Q: What is the starting design, and how does it sit on the target?

A: The target is a flowering-plant protein of the RNA ligase/cyclic nucleotide phosphodiesterase family, or one domain of it: MSQGYAIELYFDPALENQVLKAWNVLARRQISTQLIEIESRPHITLFSSPFLDPSKIENIVKNFSSKQESLPLSFGSIGSLPSDDNVLFLAPTPTLSLLQFHSQLYDAMKKEGIEIAEEHRPDTWIPYCPVADEVPKTRMGEAFTVLRDLKLPVAGYATEIALVEYPPVREAFSFVLGNTVEP

The design is a 73-residue minibinder: MSERQRLIRRKVAELREAFPELAEEIDGFVDFLLNNAGVDPEVHRLVLRYHARRILRRNPGVRRIIEEILELA

All structures and binding outcomes here are computed, not measured. The binder's third helix lies across target residues from Pro13 to Arg41, while its second helix and the following loop meet the target's Pro13, Asn17 and Arg28.

Q: Binder Leu46 packs against target Thr33, Ile36 and Glu37. Does L46N help or hurt?

A: It is predicted to hurt. Asn46 only grazes target Ile36, probably too polar to replace leucine's hydrophobic packing.

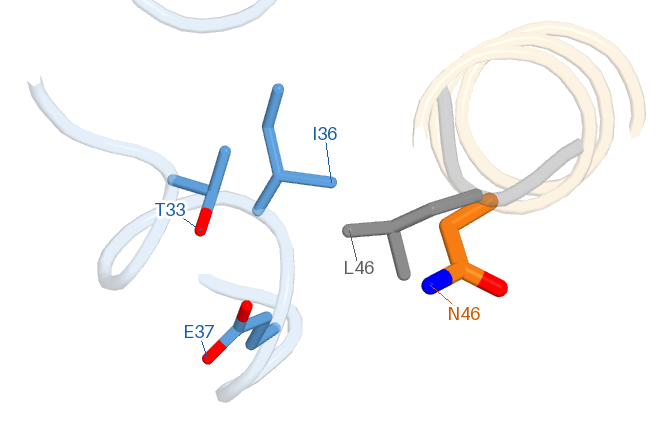
L46N beside target Thr33, Ile36 and Glu37, with the old side chain gray, the new one orange and target residues blue. Throughout, dashed lines are the polar contacts of just the one model drawn; the description keeps to bonds found in a majority of the models.

Q: Next come L7Q, E24D and V43I. Leu7 has no steady target contact, Glu24 touches target Pro13, Ala14 and Asn17, and Val43 meets target Ala27. Might this variant bind more poorly?

A: No; predicted binding is similar. Asp24 keeps only the backbone hydrogen bond of its two to target Asn17, and Ile43 also reaches target Gln30.

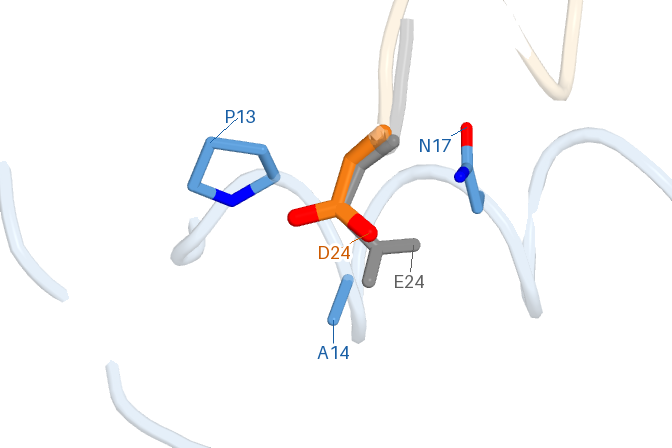
E24D with target Pro13, Ala14 and Asn17.

Q: Asp31 brushes target Arg28, and Asn35 makes a backbone hydrogen bond to it. Arg54 bonds to target Pro13, Glu16 and Asn17 and packs on Leu20. Summarise the consequence of D31I, N35Q and R54K.

A: Greatly reduced predicted binding. Ile31 loses contact and Gln35 keeps its bond. Lys54 still packs but loses the salt bridge and hydrogen bonds. Arginine's branched head can serve several partners, making R54K the likeliest cause, though it is not isolated.

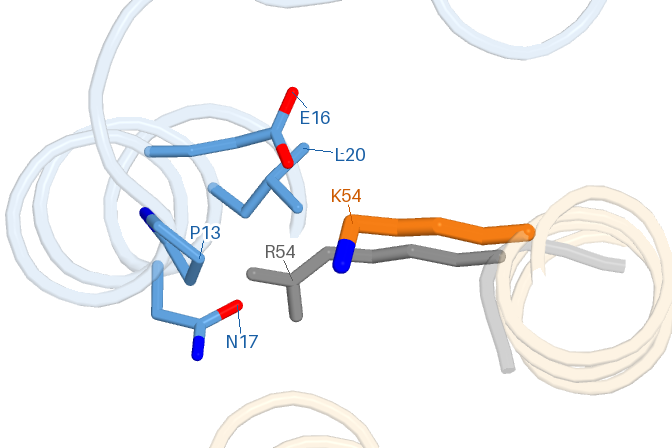
R54K with target Pro13, Glu16, Asn17 and Leu20.

Q: Does L7Q alone, in the first helix away from the target, help or hurt?

A: Neither, by prediction. Gln7 also stays clear of the interface.

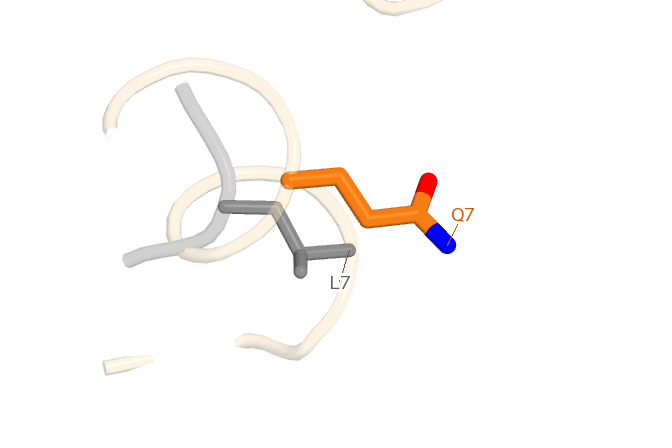
L7Q, with no target residue near enough to draw.

Q: Leu46 covers the patch around target Ile36, His51 touches target Leu20 and hydrogen-bonds to Asn24, and Arg57 lies against target Arg41. Might L46W, H51L and R57Y weaken binding?

A: Yes, far poorer binding is expected. The binder cannot be placed reliably, so no contacts explain the loss or single out a replacement.

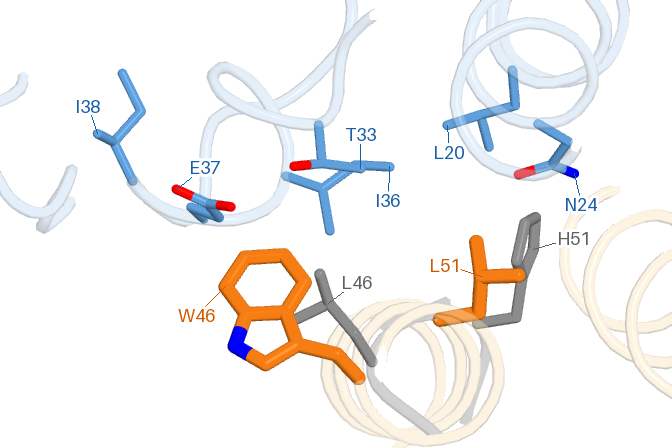
L46W and H51L with target Leu20, Asn24, Thr33, Ile36 and Glu37.

Q: Phe32 packs against target Asn24 and Arg28, Asp40 skims target Gln30, and Arg58 skims target Pro13. Summarise the effect of F32A, D40L and R58L.

A: Enhanced predicted binding, so all three carry forward in the best design so far. Ala32 hardly touches the target and Leu58 has no steady contact, but Leu40 packs against target Gln30. Binder Asn35 and Val47 gain packing on target Arg28 and Asn24, respectively. Removing the ring may let them settle closer, though this trial cannot divide the credit.

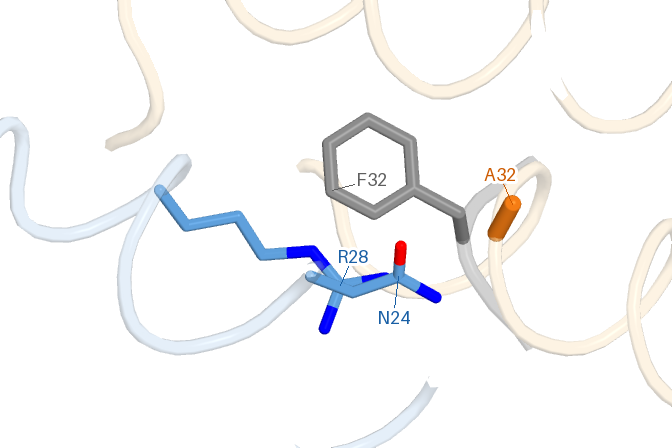
F32A with target Asn24 and Arg28.

Q: Ala32 grazes target Arg28, while Asn35 and Val39 pack against it. Do A32Y, N35S and V39D help or hurt?

A: They hurt, in the model, even though Ser35 hydrogen-bonds to target Arg28 and Asp39 forms a salt bridge with it. Tyr32 meets target Asn24, which binder Val47 no longer does. The new polar contacts may not repay the lost packing.

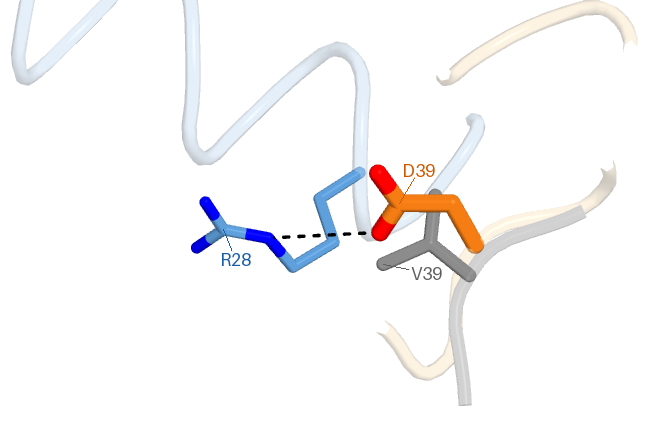
V39D with target Arg28.

Q: Glu25 touches target Pro13, Leu40 touches target Gln30, and Arg54 bonds to target Glu16 and Asn17. Might E25W, L40I and R54F bind more poorly?

A: Yes, much poorer binding is expected. Trp25 and Ile40 keep their partners, while Phe54 packs against target Glu16, Leu20 and Arg41 without polar bonds. Binder Asn35 also leaves target Arg28. As with lysine, losing Arg54's bonds is a plausible but unproven cause.

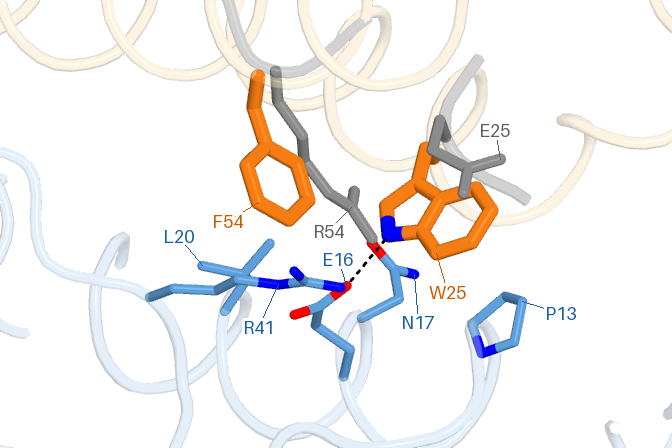
R54F and E25W with target Pro13, Glu16, Asn17, Leu20 and Arg41.

Q: His51 rests on target Leu20 and hydrogen-bonds to target Asn24. Summarise the consequence of H51L alone.

A: Reduced predicted binding. Leu51 touches target Asn24 but cannot hydrogen-bond through its side chain, and it leaves Leu20. Binder Glu24 loses contacts too, suggesting that histidine helps position the binder.

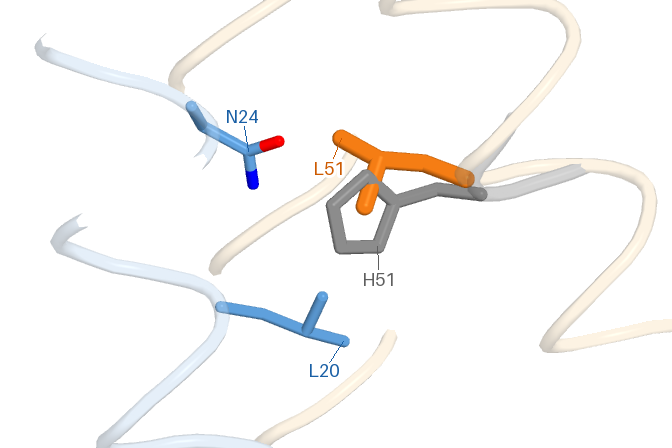
H51L with target Leu20 and Asn24.

Q: Ala32 has only a light contact with target Arg28. Does A32F help or hurt?

A: It hurts the prediction badly. Phe32 packs against target Asn24 and Arg28 again, but binder Asn35 loses its packing on Arg28, and binder Glu24 and Glu25 leave target Pro13. The ring probably props the surfaces apart, which suggests F32A contributed to the earlier gain.

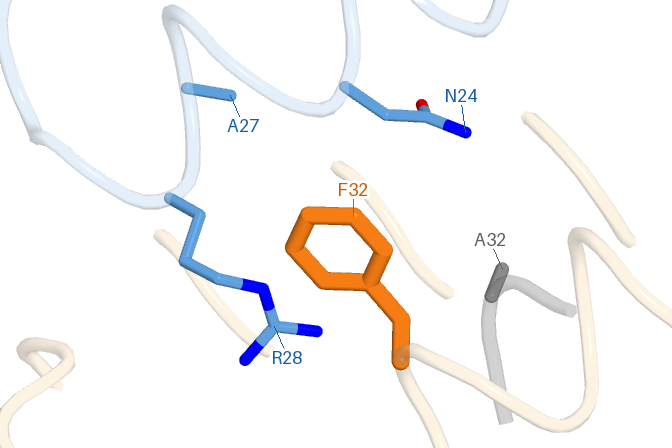
A32F with target Asn24, Ala27 and Arg28.

Q: Ala32, Leu40 and Val47 lie by target Arg28, Gln30 and Asn24, respectively. Might A32R, L40Y and V47M weaken binding?

A: Yes, a large loss is expected. Tyr40 keeps its partner and Met47 extends to target Ala27 and Arg28. Arg32 brings positive charge beside target Arg28, and binder Asn35 stops packing there. Crowding and repulsion could both contribute.

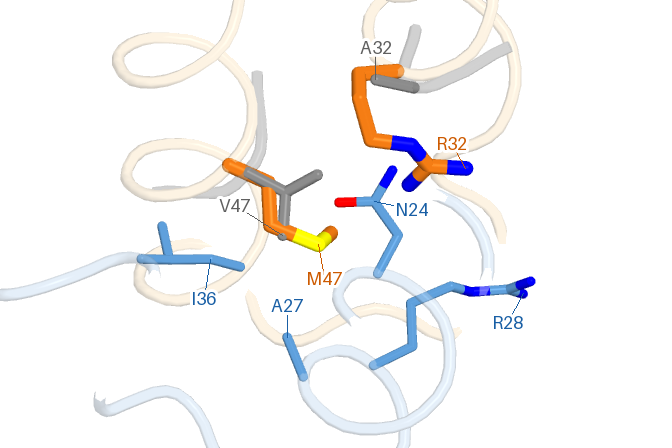
V47M and A32R with target Asn24, Ala27, Arg28 and Ile36.

Q: Tyr50 packs against target Leu20, Ile36 and Glu39 and hydrogen-bonds to the backbone of target Ser40. Summarise the effect of Y50N.

A: Enhanced predicted binding, and Y50N joins the best design so far. Asn50 touches only target Ile36, while binder Arg53 and Arg57 gain packing on target Glu39 and Arg41. Its own contacts do not explain the gain; perhaps a smaller residue lets the helix sit closer.

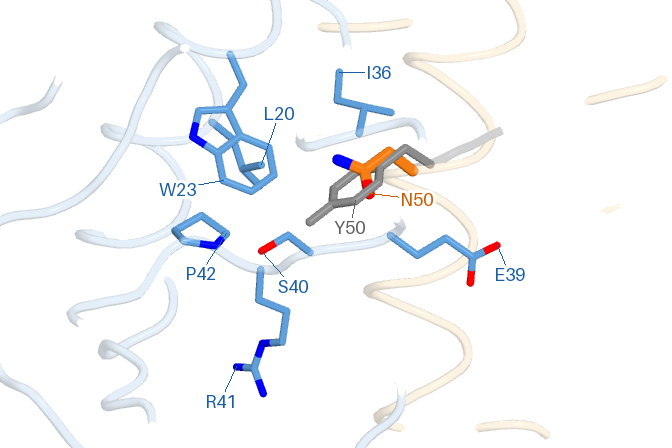
Y50N with target Leu20, Trp23, Ile36, Glu39 and Ser40.

Q: Ala32 grazes target Arg28, Leu40 meets target Gln30, and Asn50 meets target Ile36. Do A32F, L40D and N50Y help or hurt?

A: They are predicted to hurt greatly. Both rings regain broad contacts, but Asp40 scarcely reaches target Gln30, and binder Asn35, Val47 and Arg53 lose packing. Again, bulk seems to cost the neighbours their fit.

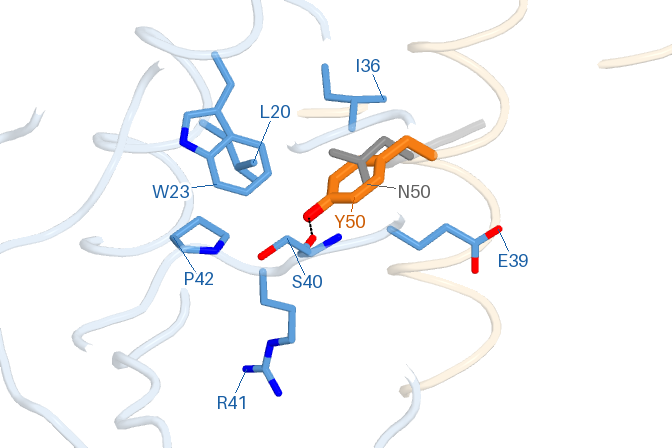
N50Y with target Leu20, Trp23, Ile36, Glu39 and Ser40.

Q: Glu24 contacts target Pro13, Ala14 and Asn17, Ala32 brushes target Arg28, and Val43 touches target Ala27. Might E24Y, A32F and V43I bind more poorly?

A: Yes, poorer binding is expected. Tyr24 loses one hydrogen bond and Ile43 keeps its partner. Phe32 meets target Lys21 and Asn24, and binder Asn35 again loses packing. A32F is the main suspect, given its effect alone.

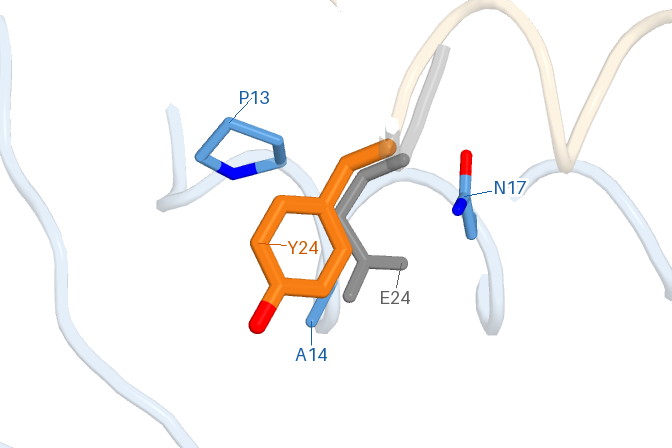
E24Y with target Pro13, Ala14 and Asn17.

Q: Ala32 and Val43 sit by target Arg28 and Ala27, while Leu33 has no steady target contact. Summarise the consequence of A32F, L33A and V43I.

A: Sharply reduced predicted binding. Ile43 adds target Gln30 and Ala33 stays off the interface. Phe32 presses on target Asn24 and Arg28 as binder Asn35 loses packing, so the ring is again a likely cause.

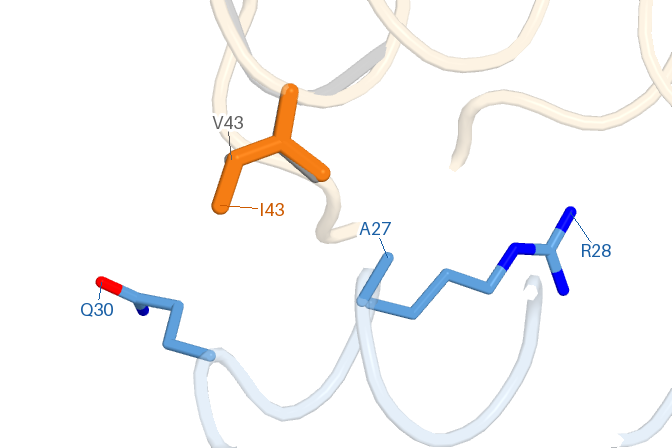
V43I with target Ala27, Arg28 and Gln30.

Q: Glu24 packs against target Pro13 and Ala14 and hydrogen-bonds to Asn17. Does E24Y alone help or hurt?

A: Neither, by prediction. Like aspartate, tyrosine keeps the packing and the backbone bond, so glutamate's additional bond appears dispensable.

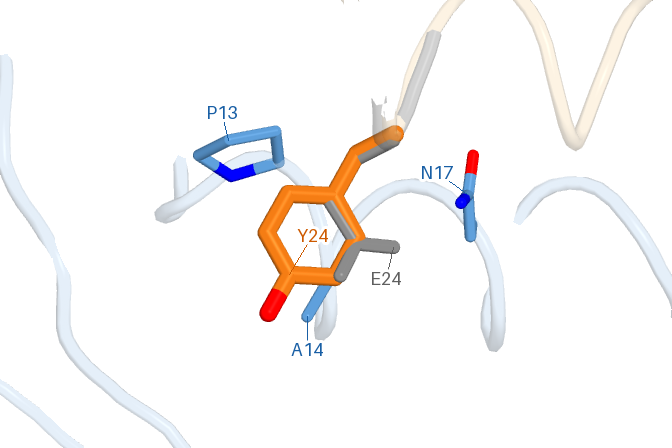
E24Y with target Pro13, Ala14 and Asn17.

Q: Which design is best overall?

A: The one carrying F32A, D40L, Y50N and R58L, with a confidently modelled interface and better predicted binding than the start: MSERQRLIRRKVAELREAFPELAEEIDGFVDALLNNAGVLPEVHRLVLRNHARRILRLNPGVRRIIEEILELA

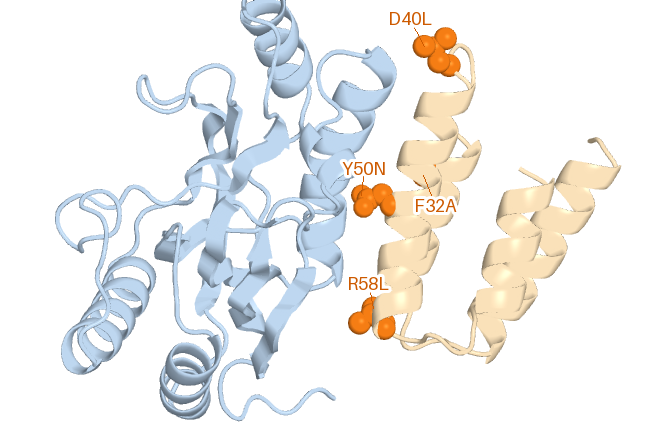
The final complex, with the target pale blue, the binder pale orange and the changed side chains as orange spheres.

Q: What does this target want from a binder?

A: The predictions favor hydrophobic Leu46 against the target's Ile36 patch and hydrogen-bonding His51 at target Asn24. They appear to favor Arg54 for target Pro13, Glu16 and Asn17, and Leu40 at target Gln30, though neither was changed alone. Binder position 24 tolerates varied side chains.

They also favor leaving room, with alanine at binder position 32 and asparagine at 50, apparently so that neighbours such as Asn35 and Arg53 can pack. They disfavor bulky residues at those two positions, even ones that touch more of the target, and replacements that give up the packing at 46 or the polar bonds at 51 and 54.